# A nanobody against ClpS, one swap at a time

The target was ClpS, the adapter protein of the ATP-dependent Clp protease, and the binder was a 120-residue nanobody. All structures and effects on binding described here came from a prediction model, not from laboratory tests.

Target sequence: MHASSQIRLTFNQDHPAEHEDDSSGIAVQESKPALQAPPMYKVVLFNDDYTPMDFVVEVLETFFGMNRELATKIMLTVHTEGRAVCGVYTRDIAETKAMQVNQYARESQHPLLCEIEKDG

Starting nanobody: QVQLVESGGGLVQAGGSLRLSCAASGFTVRDYVVNWFRRAPGKEREFVAAIDGREGVAFYTDSVQGRFTISRDHAKNTVSLQMNSLRPEDTAVYYCAAITRLSRTYYDYWGQGTRVTVSA

This is the structural model for those sequences.
Amino acid sequence: MHASSQIRLTFNQDHPAEHEDDSSGIAVQESKPALQAPPMYKVVLFNDDYTPMDFVVEVLETFFGMNRELATKIMLTVHTEGRAVCGVYTRDIAETKAMQVNQYARESQHPLLCEIEKDG
Amino acid sequence: QVQLVESGGGLVQAGGSLRLSCAASGFTVRDYVVNWFRRAPGKEREFVAAIDGREGVAFYTDSVQGRFTISRDHAKNTVSLQMNSLRPEDTAVYYCAAITRLSRTYYDYWGQGTRVTVSA
Repeated sequence: MHASSQIRLTFNQDHPAEHEDDSSGIAVQESKPALQAPPMYKVVLFNDDYTPMDFVVEVLETFFGMNRELATKIMLTVHTEGRAVCGVYTRDIAETKAMQVNQYARESQHPLLCEIEKDG
Repeated sequence: QVQLVESGGGLVQAGGSLRLSCAASGFTVRDYVVNWFRRAPGKEREFVAAIDGREGVAFYTDSVQGRFTISRDHAKNTVSLQMNSLRPEDTAVYYCAAITRLSRTYYDYWGQGTRVTVSA
């Protein structure tokens, strides 16, 4: 997975770089010697009492490319454990996935909630 | 008219095996997620295992993973729980319950339970 900028404003890394100089590609200042691969994010679905199980399976197949067997396993995990990780991506991709799922759920009048969490 | 009936409980020594059966009438297990729950004396009911009737995908609580196997039989319209390497802590009344994949409000059907006692 590349640490490239995505749809979102993940650039604050940045290359135009012309702003600061430099040099240096993107320096990580607030944390520490983290001149290393960009962090990845989990995309997580949460259980609720109203969203049908078949809708959750459809979401997993449509937005995460799961086959029916895997989507059913993840749906059962959401149902029994309260939450499940659907995938791990760069921040921009994870944010886009969560937004798409939440928008689709609202359009379908379901309260299904999808959020991202830093992986690691 | 519509019911779930558990059978197969009994007294067994630690390390032994039992096979529980959950027979459905009035509906087909193919269209449901069927769970096993258990309740030990003085405790709340806890989840044990689930199976999706259509795809046959199974999920287990951690304490039984590797020892218990849930399966379904469409011809007999039953769900079974094979319990191996039993421990005294597995002593409980075991219930099966079914919920449609089209609704998530409540489990649609519950059995009356079958008692399992595991002696030291």

Residues are numbered sequentially along each chain, without an antibody numbering scheme. At the start, CDR2 lay along a helical stretch of ClpS, with the binder's D52, E55, V57 and F59 covering target residues from R68 to E81. Framework residue F47 rested on the target's T80, and V33 of CDR1 met its M53 and L76. CDR3 reached the target's H79 and the mostly loop segment from N47 to D54.

## Trial 1: R104Y

The first swap put tyrosine in place of R104 in CDR3. The arginine had hydrogen-bonded to the target's N47, H79 and D48 backbone while lying against D49, T51, P52 and M53. Between R104Y and the starting design, the advantage in predicted binding went to the starting design. The variant could not be placed on ClpS with confidence, so it is only an inference that tyrosine failed to replace the spread of hydrogen bonds an arginine can donate.

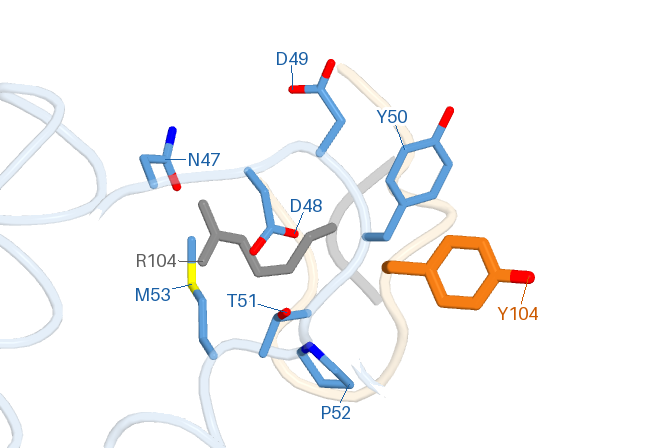
R104Y near the target's N47 to M53, with the old side chain in gray, the new one in orange and target residues in blue. Each close-up shows one of several predicted models, with close polar atoms joined by dashes; the discussion ignores those that don't recur across predictions.

## Trial 2: E55Q

In CDR2, E55 lay against the target's R68, and E55Q removed its charge while keeping its shape. One would expect this variant to bind ClpS far more weakly than the starting design. No reliable pose emerged, but the likeliest explanation was lost attraction between the carboxylate and the positively charged R68.

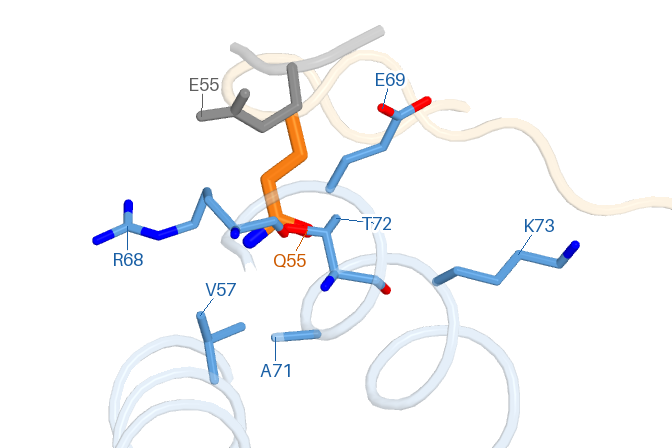
E55Q laid onto the earlier design's pose, near the target's R68, E69 and T72.

## Trial 3: Y107F

Y107F took the hydroxyl off a CDR3 tyrosine that hydrogen-bonded to the target's H79. Under this swap, predicted binding was worse than for the starting design. The variant's placement was uncertain, but since the two side chains differ only by that hydroxyl, the bond to H79 probably mattered.

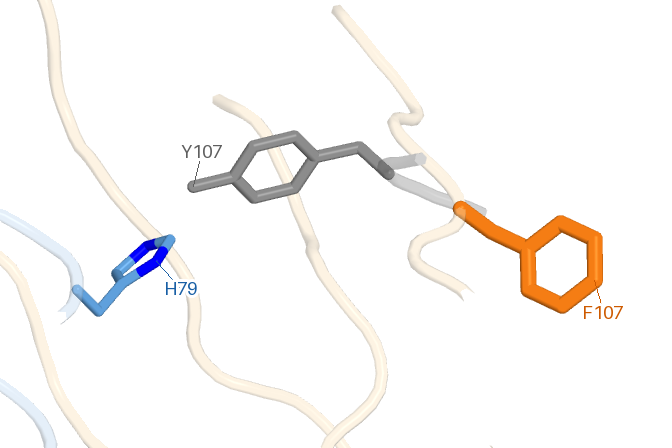
Y107F beside the target's H79.

## Trial 4: R101G

R101 in CDR3 lay against the target's D54 and formed a salt bridge with it, while its backbone hydrogen-bonded to those of M53 and D54. R101G removed the side chain altogether. Against the starting design, the variant had a large advantage in predicted binding, and it became the best design so far.

The glycine only grazed the target's T51, P52, M53 and H79, but the nanobody shifted. Its T100 now paired with the backbone of M53, the backbone of its L102 bonded to N47, and its I99 reached H79. In exchange, the binder's V57 left E69, and its R104 let go of D48 and T51. Glycine's small size and backbone freedom probably let CDR3 settle into an arrangement worth more than the salt bridge.

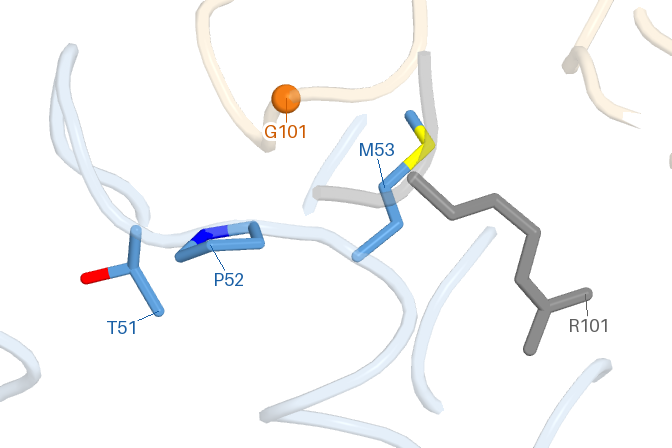
R101G near the target's T51, P52 and M53, with the old binder laid onto the new pose.

## Trial 5: E55D

With R101G carried forward, the binder's E55 touched both R68 and T72 of the target. E55D kept the charge and shortened the side chain by one carbon. One would expect the variant to bind much more weakly than the best design so far. It gave no trustworthy pose to inspect. Taken with E55Q, the result suggested that this position needed both a negative charge and the reach of glutamate.

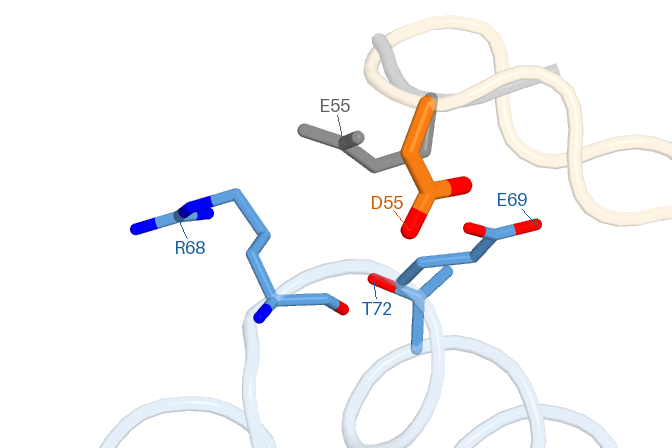
E55D laid onto the earlier design's pose, with the target's R68, E69 and T72.

## Trial 6: T100Y

T100Y placed an aromatic ring on the CDR3 residue whose backbone paired with the target's M53. With this swap, modelled binding was far worse than for the best design so far. The backbone bond survived, and the ring lay on the target's P52. The binder's R54 gained a salt bridge to the target's D54 and its R104 reached E81, while its Y106 lost D49. These changes, mostly gains, did not explain so large a drop.

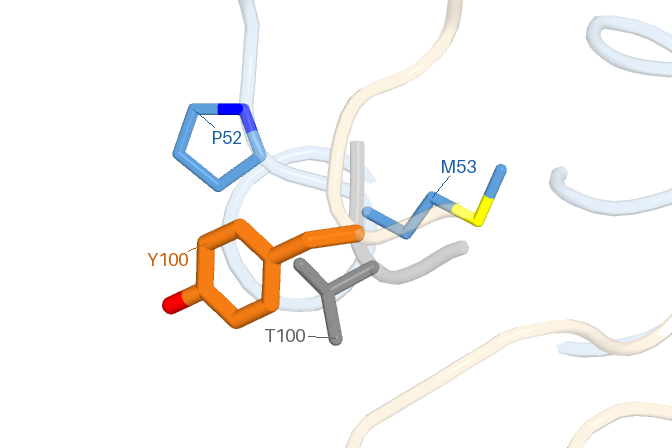
T100Y beside the target's P52 and M53.

## Trial 7: Y106H

Y106 in CDR3 rested against the target's D49, and Y106H gave it a smaller ring. In predicted binding, the variant and the best design so far were roughly tied, and tyrosine stayed. The histidine hardly reached D49, which suggested that close packing there contributed little.

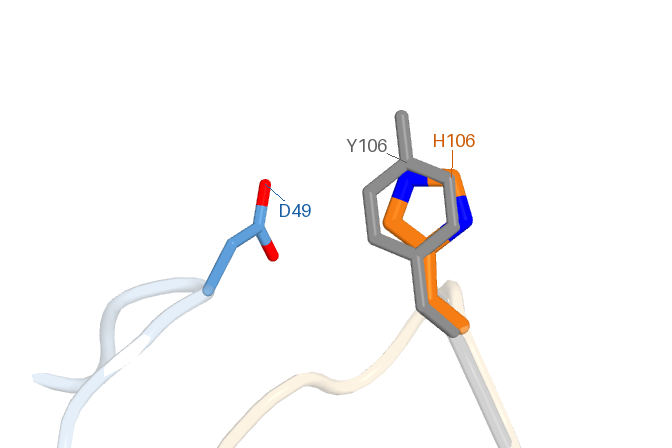
Y106H next to the target's D49.

## Trial 8: Y106D

The same tyrosine, lying on the target's D49, was next swapped for aspartate. Y106D would be expected to bind far less tightly than the best design so far. The new carboxylate sat close to that of D49, and elsewhere the binder's V57 regained the target's E69. Since histidine had given up most of the packing at no clear cost, repulsion between like charges was the probable cause.

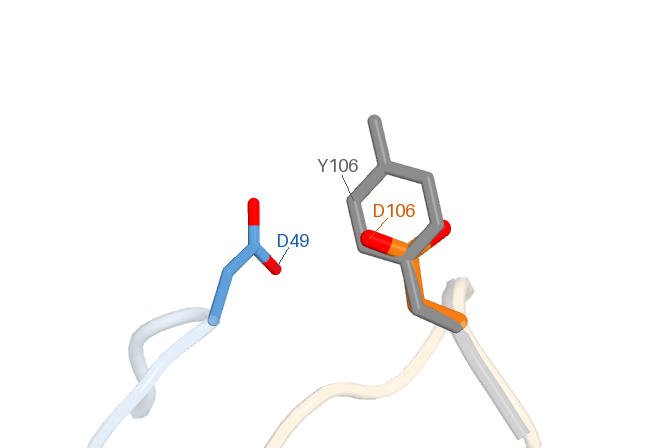
Y106D next to the target's D49.

## Trial 9: G101I

G101I put a branched, hydrophobic side chain where the binder's glycine skimmed the target's T51, P52, M53 and H79. Under this swap, computed binding fell far below that of the best design so far. No dependable pose was found. Isoleucine adds bulk and restricts the backbone, and either could have obstructed the CDR3 arrangement that glycine allowed.

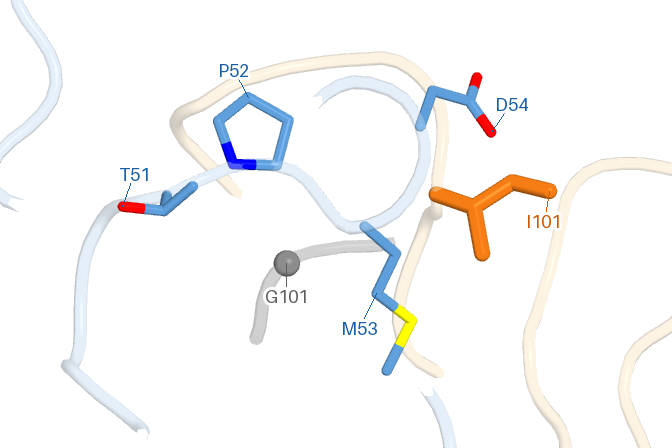
G101I laid onto the earlier design's pose, near the target's T51 to D54.

## Trial 10: G101F

G101F replaced the same lightly touching glycine with a flat aromatic side chain. Between this variant and the best design so far, predicted binding favored the latter by a wide margin.

The nanobody shifted, and F101 lay against the target's M53 and D54 and bonded to their backbones, much as R101 had. The binder's T100 lost its pairing with M53, its N35 lost a hydrogen bond to H79, and its E55 left T72. A salt bridge from the binder's R54 to the target's D54 and a contact from its V57 to E69 did not compensate. Bulk at 101 seemed to push the backbone pairing back to its original register.

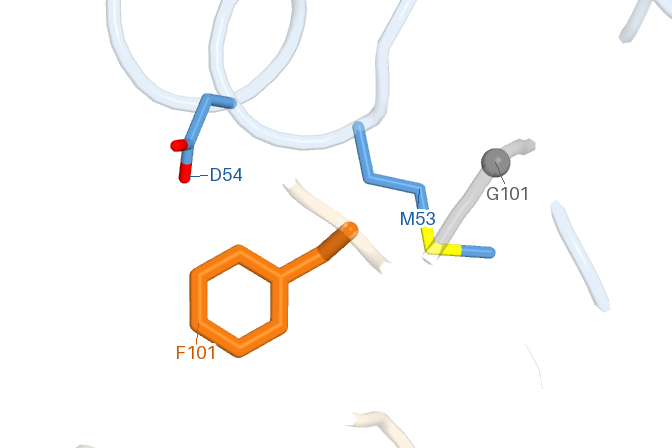
G101F with the target's M53 and D54, the old binder laid onto the new pose.

## Trial 11: R104A

In the R101G design, the binder's R104 lay against the target's N47, H79 and G82 and hydrogen-bonded to the backbone of H79 and T80. R104A cut it back to a methyl group. One would expect far weaker binding than with the best design so far. Alanine scarcely touched N47 and H79, and the binder's L102 lost its backbone bond to N47. Carbonyls at the end of a helix are good partners for arginine, which may have steadied CDR3 by holding them.

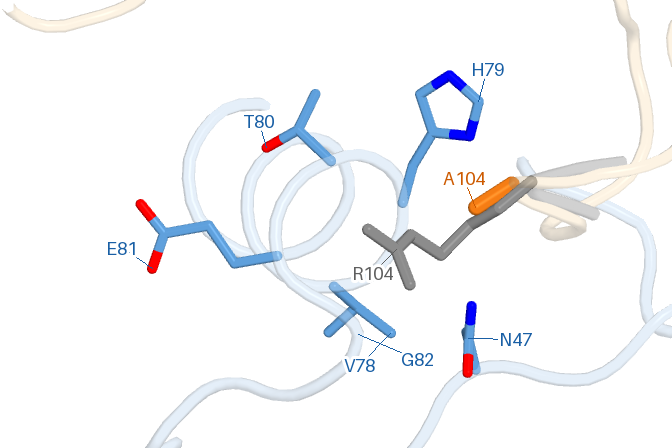
R104A with the target's N47 and V78 to G82.

## Trial 12: V57I

V57 in CDR2 sat on the target's T72, K73 and L76, and V57I enlarged it by one carbon. Under this swap, predicted binding was worse than for the best design so far. Isoleucine kept those neighbors and added E69, so the contacts offered no clear reason for the loss.

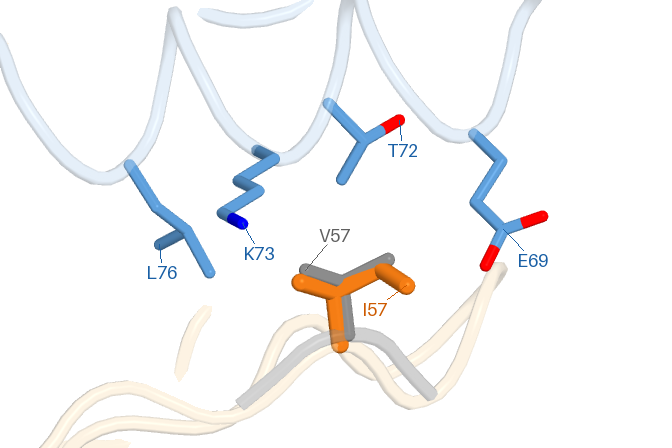
V57I against the target's E69, T72, K73 and L76.

## Trial 13: R104P

R104P put proline in place of the binder arginine that spanned the target's N47 and the helix end around H79. Against the best design so far, the variant was at a disadvantage in modelled binding. Proline touched only N47, and the bond from the binder's L102 backbone to N47 was again lost. The missing arginine hydrogen bonds probably accounted for the drop, with proline's rigidity perhaps making it smaller than alanine's.

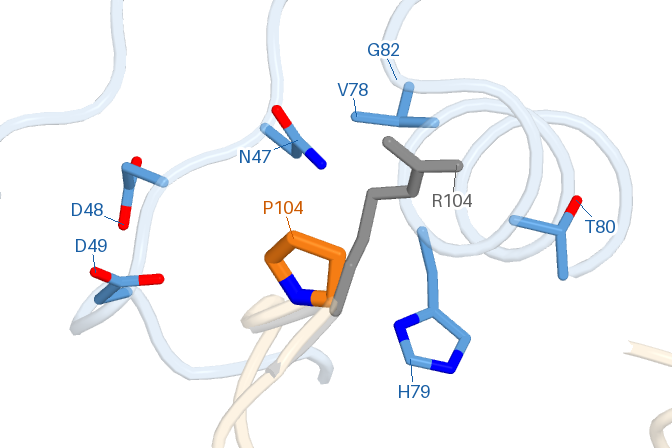
R104P among the target's N47, D48, D49, H79 and T80.

## Trial 14: I99T

I99 in CDR3 touched the target's M53 and H79, and I99T made it smaller and more polar while keeping its branched shape. One would expect this variant to bind more tightly than the best design so far, and I99T was carried forward with R101G. Threonine kept M53 and gave up H79, while the binder's T105 gained a hydrogen bond to the target's D49. The benefit may have been indirect, with less bulk at 99 letting the loop adjust.

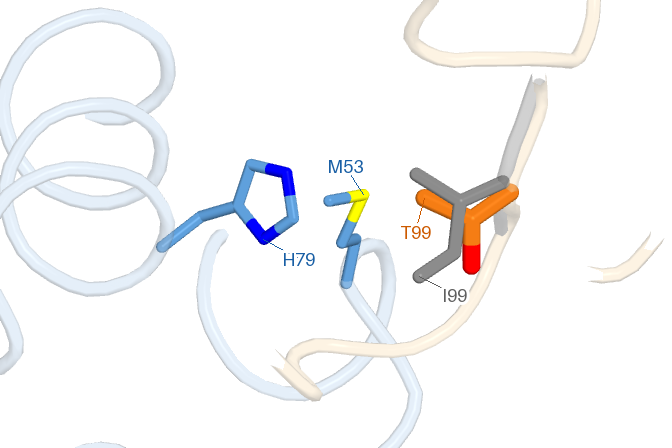
I99T with the target's M53 and H79.

## Trial 15: R104L

In the I99T/R101G design, the binder's R104 touched the target's N47, H79, E81 and G82 and still bonded to the backbone of H79 and T80. Under R104L, predicted binding was far worse than for that design. Leucine lay on H79 and T80 without hydrogen-bonding to them. Although the binder's V57 picked up L76, its T99 left M53, and its L102 and S103 lost backbone bonds to N47 and H79, respectively. Hydrophobic bulk apparently could not stand in for arginine's polar tip.

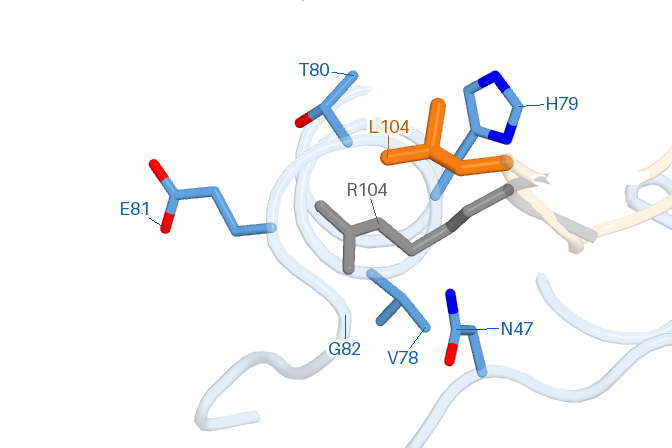
R104L with the target's N47 and V78 to G82.

## Trial 16: T100R

T100R put a long, charged side chain on the binder residue that met the target's M53 backbone to backbone. Set against the best design so far, it came out about even in predicted binding and was not kept. Arginine made the same backbone bond and added no contact, so its side chain probably stayed clear of ClpS.

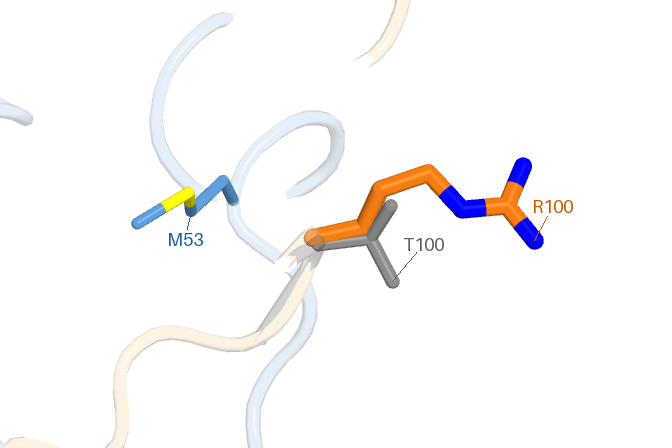
T100R beside the target's M53.

## Trial 17: T100N

The same threonine, paired with the backbone of the target's M53, was then swapped for asparagine. T100N would be expected to bind more weakly than the best design so far. The pairing held, but the binder's T99 lost M53, its L102 lost the bond to N47, and its R104 lost the bond to the H79 backbone. The side chain at 100 seemed to act through the shape of the loop, and size alone could not explain why arginine was tolerated when asparagine and tyrosine were not.

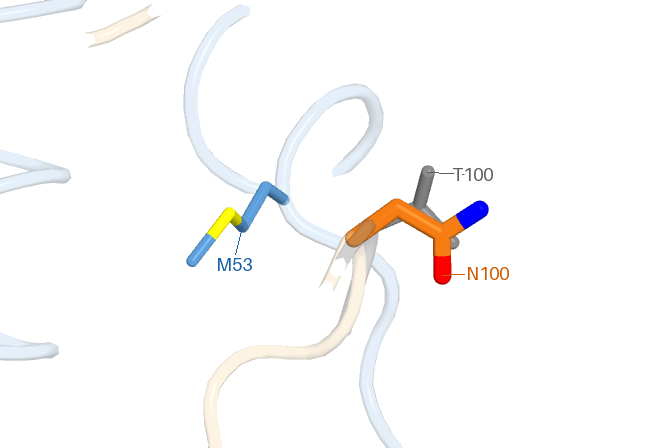
T100N beside the target's M53.

## Trial 18: L102A

L102 in CDR3 sat among the target's N47, T51, V56, V78 and H79, with its backbone bonded to N47, T51 and H79. L102A trimmed the side chain to a methyl group. With this swap, computed binding was much worse than for the best design so far. The variant could not be docked with confidence. Leucine had probably filled a partly hydrophobic pocket that alanine would leave mostly empty.

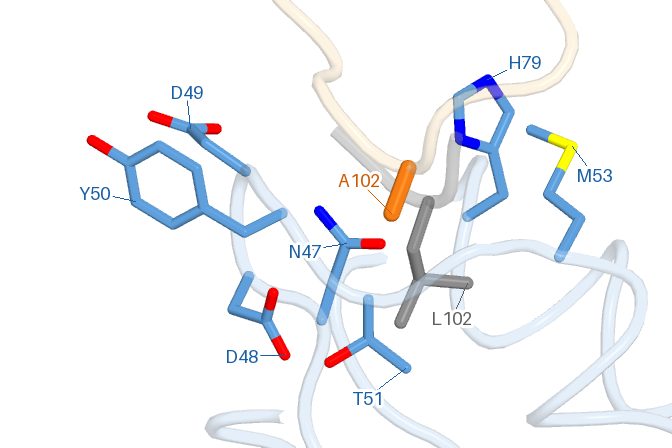
L102A among the target's N47 to T51, M53 and H79.

## Trial 19: V33F

V33 in CDR1 touched the target's M53 and L76, and V33F put a large ring there. Between V33F and the best design so far, the predicted binding advantage lay heavily with the latter. Phenylalanine kept M53 but traded L76 for M75, and the contacts around CDR2 changed. The binder's D52 and E55 left T72 and its R54 moved away from R68, while its A50, V57 and F59 gained L76, E69 and K73, respectively. The ring probably disturbed the way CDR2 sat on the helix.

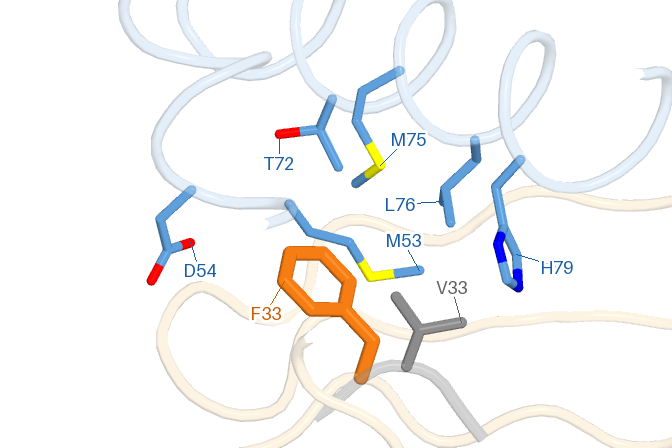
V33F near the target's M53, T72, M75 and L76.

## The final design and what ClpS wants from a binder

The best design overall was I99T/R101G, which had a confidently modelled interface and was predicted to bind far better than the start.

Final nanobody: QVQLVESGGGLVQAGGSLRLSCAASGFTVRDYVVNWFRRAPGKEREFVAAIDGREGVAFYTDSVQGRFTISRDHAKNTVSLQMNSLRPEDTAVYYCAATTGLSRTYYDYWGQGTRVTVSA

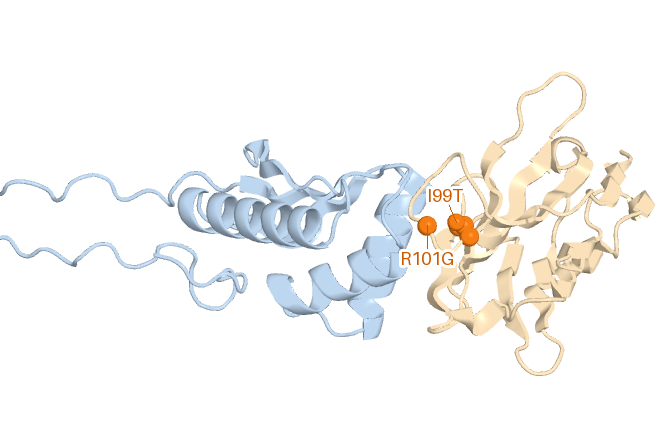
The whole final complex, with ClpS in pale blue, the nanobody in pale orange and the swaps I99T/R101G as orange spheres.

The predictions favored a CDR3 fitted closely between the target's N47 to M53 segment and its H79, held by backbone hydrogen bonds from the binder's T100, L102 and S103. Within that loop they favored glycine at 101, leucine at 102 against the target's V56 and V78, arginine at 104 to bond to the helix end, and a tyrosine hydroxyl at 107 for H79. Threonine did better than isoleucine at 99, and either threonine or arginine served at 100. Along the target's helix, they preferred compact valines at binder positions 33 and 57 and glutamate at 55, which formed a salt bridge with the target's R68 in the final model.

The predictions disfavored bulk at binder positions 101 and 33, tyrosine or asparagine at 100, a trimmed L102, any tested replacement of R104 or E55, and a negative charge at 106 beside the target's D49. Extra contacts were a poor guide to predicted binding: both retained swaps made a side chain smaller, and both brought new hydrogen bonds elsewhere in CDR3.